Scientist: The target is a DoxX-like family protein from Gordonia, possibly just one domain of it, and the binder is a 93-residue minibinder.

Target sequence: MAKNDKSLDAVSLIGGGLAAVGLTHFVKPELFAPITAPVFPDDTTTWTYRNGACETAIGVALVSPRTRRLGLVGLAGYLGFLGYRAVQAKA

Starting binder: SLEEAIKALKRGFKRFLEEEVEVLERRAEKYKNSPVYKKLEKIVKGNLKIAKNLIKKMSEDTPLKEFAAKADVAIKALTVVAVILDEVEEADN

Folding the sequences together gives this model.
């Protein structure tokens, strides 16, 4: 607990990983188009950037305990939205 | 070279995901008898399984597009697990 932040901050590390993947959407959006298109068949590129922004913001918010609750709310909303859209795309 | 840098990032990110899986599995085991955790156990174990299966198929030789897609899904699955386990810990304290 004392000085080893890495073991206490598993959420922080995973948040950093999510943010890194989120940022990659802006650098090379073509890498994510195949997994974005089935959920967002219209305007796939725009949604790729939007999803990258969401993942980056949520990941960053999870890194700090101060903003972690906000990151949790954002994650639930984002994943809920993705699930809703994925269900609609299949219907 | 750019190709070697990309391979190193692939190796590093795969290793990062593997380490976080191990951490999350140990945390999940710690709370296996918690009533709150038992209500969420299927979601936690399901997402850990999804992440582990994806990570297993990721390597420095995996085409970058395929690697990125698997990484995106895997990190999301691990994020779900991490957040749930944080909530379980707060509920049990």
């Amino acid at each position: 607990m004392a000085k080893n932040d890495k073991s206490l901050d598993a959420v922080s590390l995973i948040g950093g990983g999510l943010a890194a993947v989120g940022l990659t959407h802006f650098v090379k959006p073509e890498l994510f188009a195949p997994i974005t298109a089935p959920v967002f068949p219209d305007d796939t590129t725009t949604w790729t950037y939007r999803n990258g922004a969401c993942e980056t913001a949520i990941g960053v918010a999870l890194v700090s305990p101060r903003t972690r609750r906000l990151g949790l709310v954002g994650l639930a909303g984002y994943l809920g939205f993705l699930g809703y859209r994925a269900v609609q795309a299949k219907a | 070279s750019l190709e070697e840098a990309i391979k190193a990032l692939k190796r590093g990110f795969k290793r990062f995901l593997e380490e976080e899986v191990e951490v999350l599995e140990r945390r999940a085991e710690k709370y296996k008898n918690s009533p709150v955790y038992k209500k969420l156990e299927k979601i936690v174990k399901g997402n850990l399984k999804i992440a582990k299966n994806l990570i297993k198929k990721m390597s420095e030789d995996t085409p970058l597009k395929e690697f990125a897609a698997k990484a995106d899904v895997a990190i999301k699955a691990l994020t779900v697990v991490a957040v749930i386990l944080d909530e379980v810990e707060e509920a049990d304290n």

What is the site like?

Colleague: It is helical and mostly hydrophobic. Binder helix 3 runs along it from target L31 and F32, past V21 and I14, to R68 and R69, while binder helix 1 lies against target L13, I14, G17 and V21. These structures are predicted, and each shift in binding is a model's assessment of them, not a measurement.

Scientist: Take the start as the working design, to be replaced whenever a variant does better. Binder E87 forms a salt bridge with target R69 and rests against L72. What does E87V do?

Colleague: It is predicted to impair binding. V87 makes no lasting contact with the target, probably because valine has neither the charge to pair with arginine nor the length to reach the leucine.

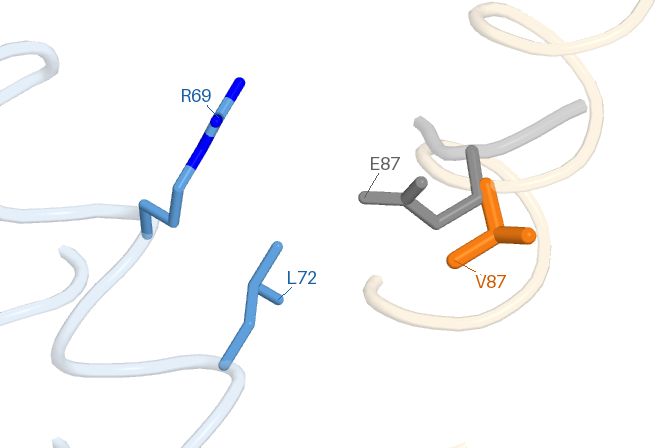
Binder E87V near target R69 and L72, with the old side chain gray, the new one orange and target residues blue. Throughout, dashed lines are the polar contacts of just the one model drawn; the text follows the consensus of the predictions, so the two can differ.

Scientist: Suppose E87L is combined with F13L, where the binder's phenylalanine sits against target V21.

Colleague: The pair is predicted to impair binding severely, and the binder can no longer be placed reliably. Losing the aromatic ring, the salt bridge or both could be responsible; this variant cannot separate them.

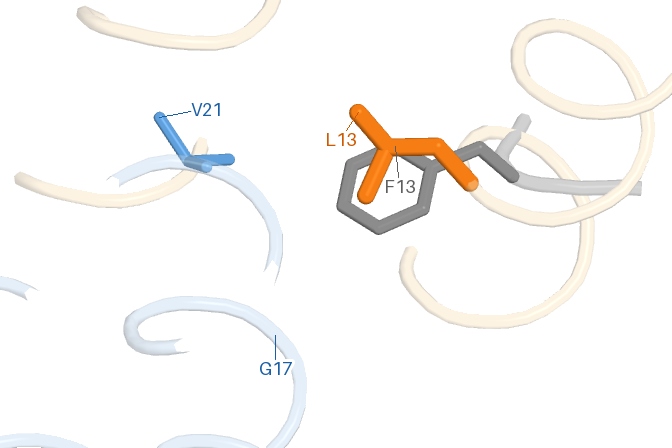
The binder change F13L, shown with target G17 and V21.

Scientist: Binder E20, on helix 1, lies against target L13 and I14. What about E20D?

Colleague: That is predicted to impair binding greatly, leaving no trustworthy arrangement to inspect. Aspartate keeps the charge but is one methylene shorter, which suggests that glutamate's carbon stretch matters against these nonpolar residues. Aspartate is also less comfortable in a helix.

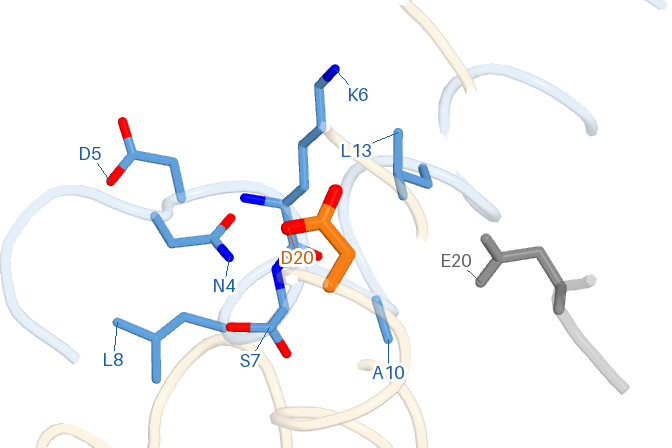
Binder E20D laid onto the earlier design's pose, with target residues including K6, S7, A10 and L13.

Scientist: Early in helix 3, binder K65 touches target L31 and P34. How does K65A fare?

Colleague: The change is predicted to impair binding. A65 still meets target L31 but loses P34. Lysine has a long hydrocarbon stem beneath its charge, and alanine probably cannot cover the same surface.

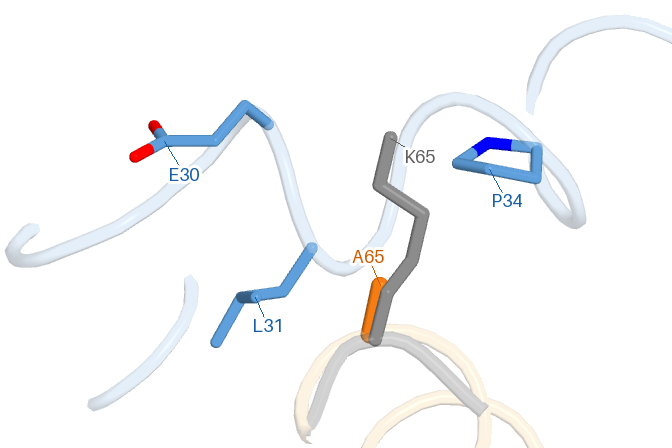
Binder K65A beside target E30, L31 and P34.

Scientist: And K65M, replacing that same lysine against target L31 and P34?

Colleague: Methionine is predicted to impair binding sharply, and its contacts are too uncertain to describe. Since it is about as long as lysine, length alone seems insufficient. The positive charge may matter, perhaps because target E30 is nearby, though no salt bridge to it is modelled.

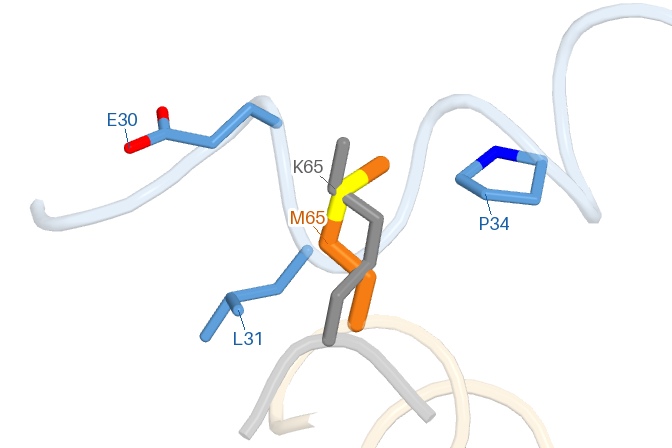
Binder K65M with target E30, L31 and P34.

Scientist: Back at binder E20, against target L13 and I14, what happens with E20V?

Colleague: It is predicted to impair binding. V20 keeps target I14 but loses L13, and farther away binder E87 loses both R69 and L72. The short, branched side chain may let the binder settle a little differently across the site.

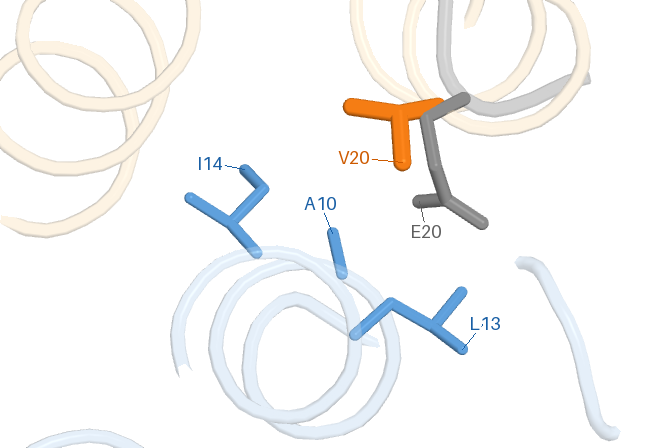
Binder E20V among target A10, L13 and I14.

Scientist: Binder I75 sits in the middle of the interface, on target I14, G17, L18 and V21. What does I75T do?

Colleague: Predicted binding is essentially unchanged, and the working design keeps isoleucine. T75 touches only target I14 and L18. Meanwhile binder F16 and L78 gain contact with target I14 as binder E20 and L24 lose it, so repacking may compensate for the smaller, more polar residue.

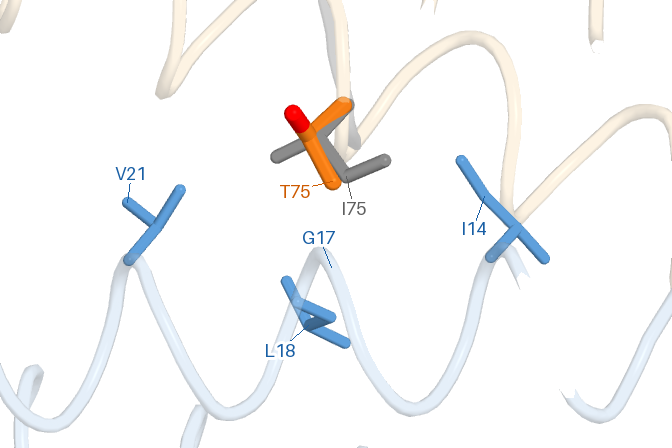
Binder I75T facing target I14, G17, L18 and V21.

Scientist: One turn along, binder T79 meets target I14 and L75. How about T79Q?

Colleague: This one is predicted to impair binding heavily, with no dependable placement of the binder. A plausible reading is that glutamine's longer side chain and polar amide fit poorly among hydrophobic residues that accommodate a compact threonine.

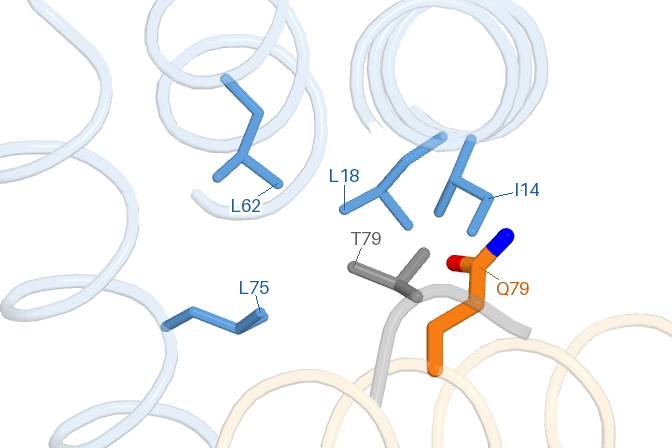
Binder T79Q with target I14, L18, L62 and L75.

Scientist: Binder L78 only grazes target I14. What comes of L78W?

Colleague: Tryptophan there is predicted to impair binding greatly. The complex is too uncertain to read, and such a light original contact explains little. The large ring might crowd the target or the binder's own helices.

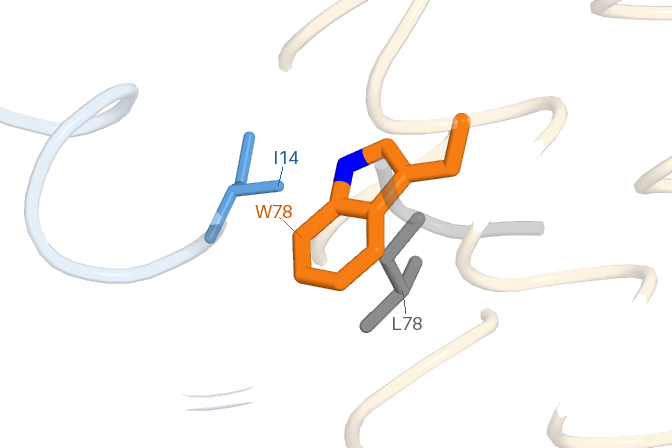
Binder L78W next to target I14.

Scientist: What if L78R, at that same light contact, comes with E87Q, at the binder's salt bridge to target R69?

Colleague: Together they are predicted to impair binding severely, and no clear docking emerges. Arginine would bring charge near a hydrophobic patch, while glutamine would remove the charge that pairs with target R69. Either or both could contribute.

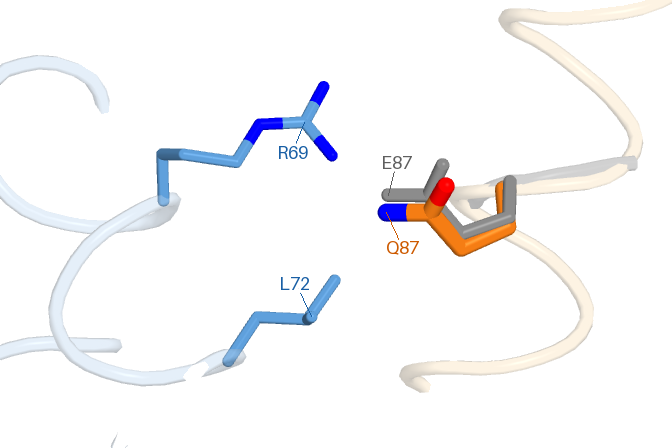
Binder E87Q laid onto the earlier design's pose, beside target R69 and L72.

Scientist: Binder F13 rests on target V21. What is the effect of F13Y by itself?

Colleague: It is predicted to impair binding strongly, and where the binder sits becomes unclear. Tyrosine adds only a hydroxyl, so I infer that the ring's surroundings lack either room for that group or a hydrogen-bond partner.

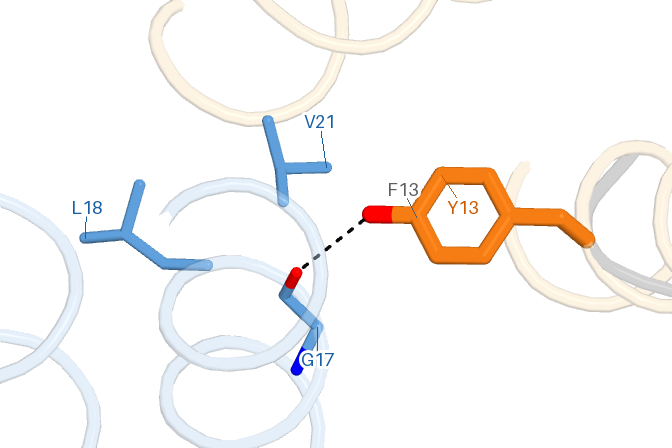
Binder F13Y near target G17, L18 and V21.

Scientist: Binder D72 touches target V21, F32 and I35, close to the like charge of target E55. What does D72E give?

Colleague: The change is predicted to impair binding by a wide margin, without a reliable structure to show why. Glutamate retains the possible repulsion and adds length, which could crowd the site or bring the negative charges closer.

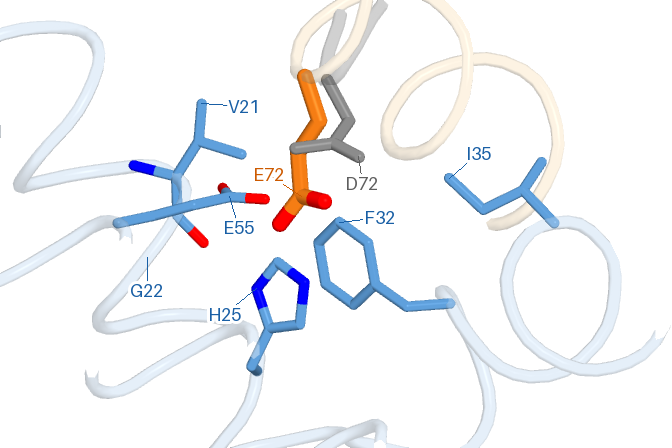
Binder D72E laid onto the earlier design's pose, with target residues including V21, H25, F32, I35 and E55.

Scientist: Binder R26, on helix 1, has no persistent contact with the target. What about reversing its charge with R26E?

Colleague: That is predicted to improve binding, and R26E joins the working design. E26 has no persistent contact in this variant either, so contacts do not explain the gain. Longer-range electrostatics or an effect on the binder's own helix might.

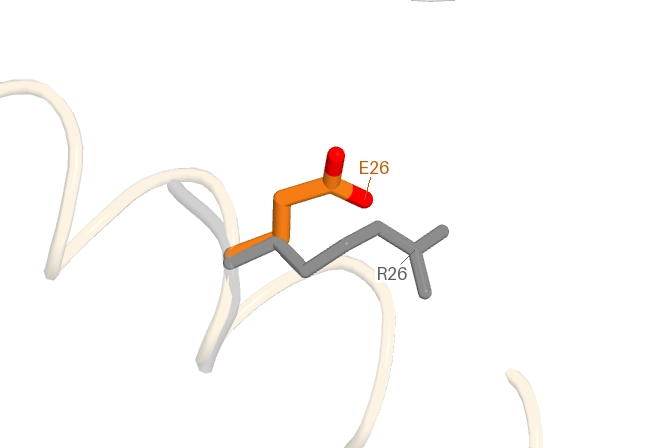
Binder R26E, with no target residue close enough to be drawn.

Scientist: In this working design, binder E90 only brushes target R69, and binder D92 has no regular partner on the target. What do E90Q and D92N do together?

Colleague: They are predicted to improve binding, and both are carried forward. Neither amide holds a target contact, and binder I75 loses its contact with target I14. Removing charges might ease repulsion within the binder's acidic tail, but the interface offers no clear reason, and neither change can be credited alone.

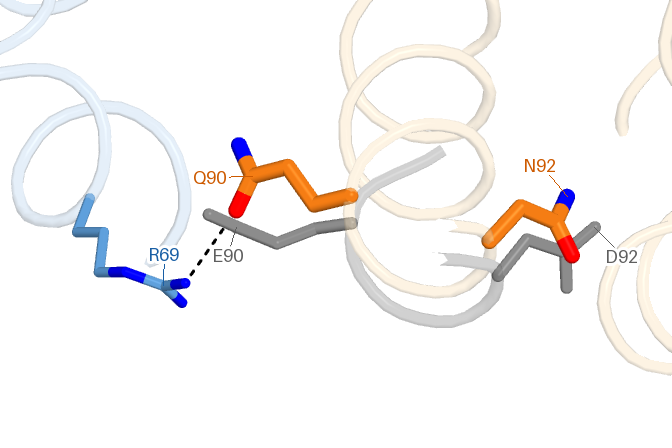
Binder E90Q and D92N, shown with target R69.

Scientist: Binder F16 lies over target L13 and G17. How does F16N compare?

Colleague: Asparagine is predicted to impair binding drastically, leaving the binder without a credible position. Glycine has no side chain, so target G17 offers a shallow hollow that a ring can cover. A small polar residue probably cannot do that job.

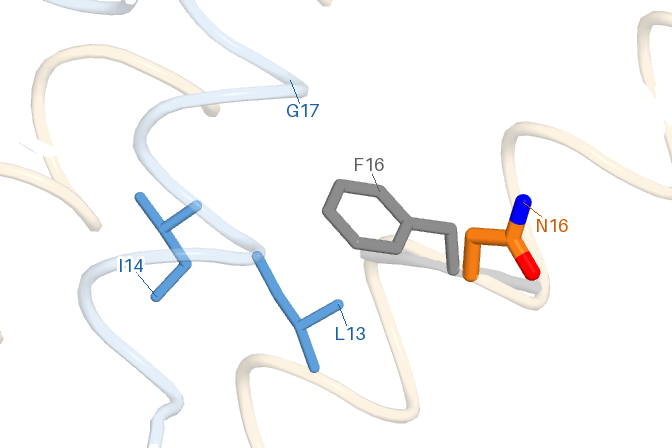
Binder F16N laid onto the earlier design's pose, with target L13, I14 and G17.

Scientist: With the tail now less acidic, binder E87 still pairs with target R69 and touches L72. What does E87V do in this setting?

Colleague: Here too it is predicted to impair binding. V87 again fails to engage the target. Seeing this in both backgrounds supports the idea that glutamate's charge, reach or both are useful at this end of the site.

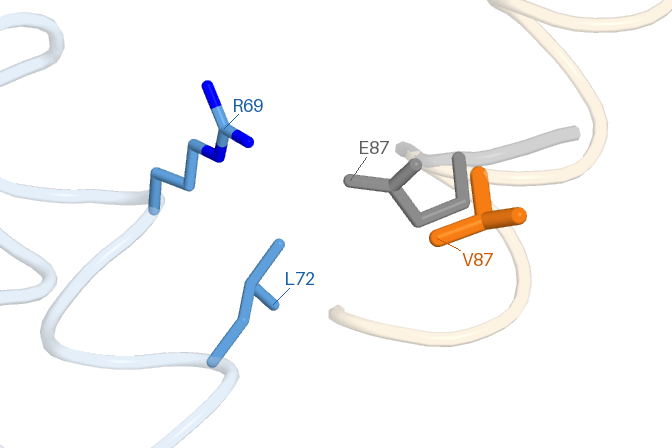
Binder E87V in the updated working design, near target R69 and L72.

Scientist: Binder K65 still lies against target L31 and P34. What about K65W?

Colleague: It is predicted to impair binding greatly. Yet W65 keeps both contacts, and binder I75 regains target I14, so the contacts do not account for the result. Alanine, methionine and tryptophan all remove the positive charge, making that a reasonable common explanation, though an unproven one.

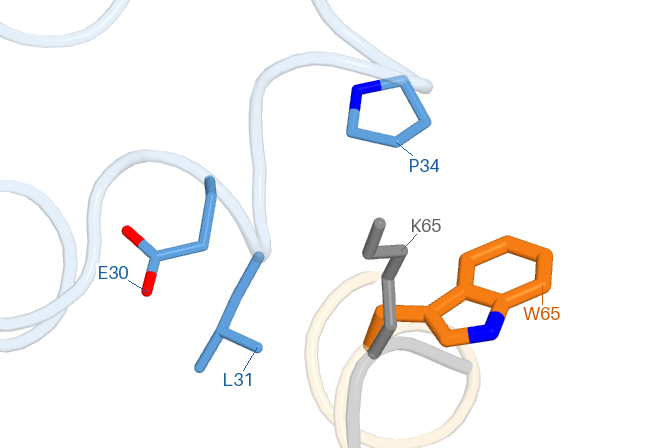
Binder K65W alongside target E30, L31 and P34.

Scientist: Consider E20Q with K56E. Binder E20 touches target L13 and I14, while binder K56, on helix 2, has no stable target contact.

Colleague: The combination is predicted to impair binding. Q20 preserves both contacts and E56 makes none, so the cause may be electrostatic. It could lie in neutralizing position 20, reversing the charge at 56, or both.

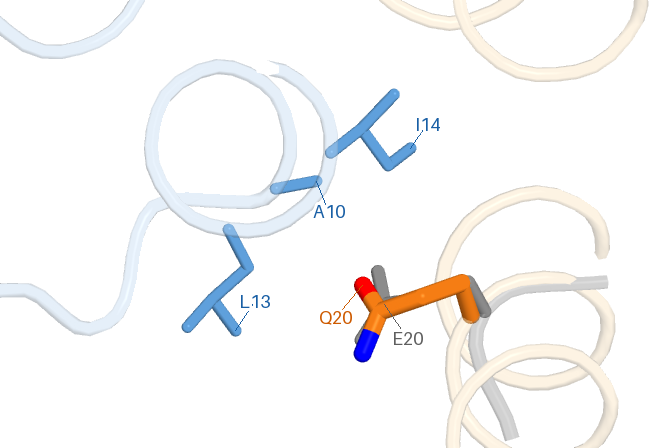
Binder E20Q with target A10, L13 and I14.

Scientist: Binder R27 makes only glancing contact with target A10. What happens with R27I?

Colleague: It is predicted to improve binding and enters the working design. I27 has no consistent target contact, so direct packing is an unlikely explanation. Removing a positive charge near target K6 may reduce repulsion or help neighboring binder E26 approach that lysine.

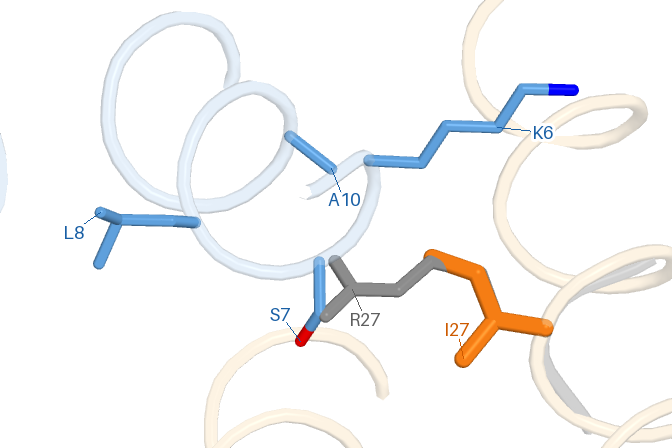
Binder R27I near target K6, S7, L8 and A10.

Scientist: Which design comes out best overall?

Colleague: The one carrying R26E, R27I, E90Q and D92N. Together these changes are predicted to improve binding greatly over the start, and the interface is modelled with confidence. In this complex, binder E26 forms a salt bridge with target K6, which was not seen when R26E first came in.

Best design: SLEEAIKALKRGFKRFLEEEVEVLEEIAEKYKNSPVYKKLEKIVKGNLKIAKNLIKKMSEDTPLKEFAAKADVAIKALTVVAVILDEVEQANN

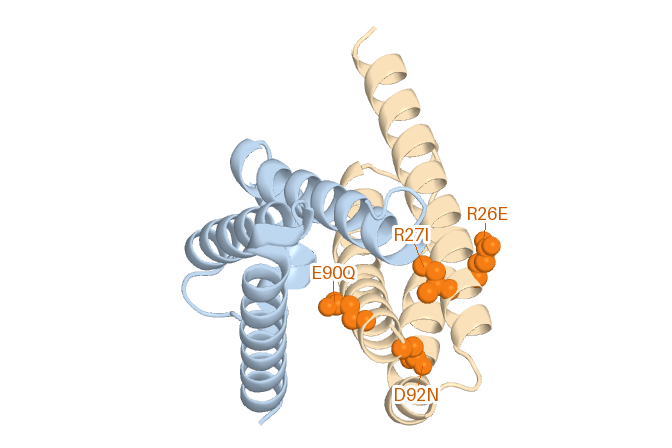
The whole final complex, with the target pale blue, the binder pale orange and side chains that differ from the start as orange spheres.

Scientist: So what does this target want from a binder?

Colleague: The predictions favor close packing along the hydrophobic middle, with complementary charges at the edges. On binder helix 1, that means phenylalanine at 13 against target V21, phenylalanine at 16 over target L13 and G17, and glutamate at 20 reaching target L13 and I14. On binder helix 3, they favor lysine at 65 by target L31 and P34, the shorter aspartate at 72, compact threonine at 79, and glutamate at 87 paired with target R69. Binder K76 also pairs with target E55, and binder V83 sits among target leucines, though no variant tests either. Position 75 accepts threonine about as well as isoleucine.

Around the binder's rim, the predictions favor glutamate at 26 and isoleucine at 27 over arginines, and neutral amides at 90 and 92 taken together. They argue against adding polarity at 13 or 16, shortening 20, lengthening 72 or 79, placing tryptophan at 78, and trading the charged residues at 65 or 87 for hydrophobic ones, even on so nonpolar a target.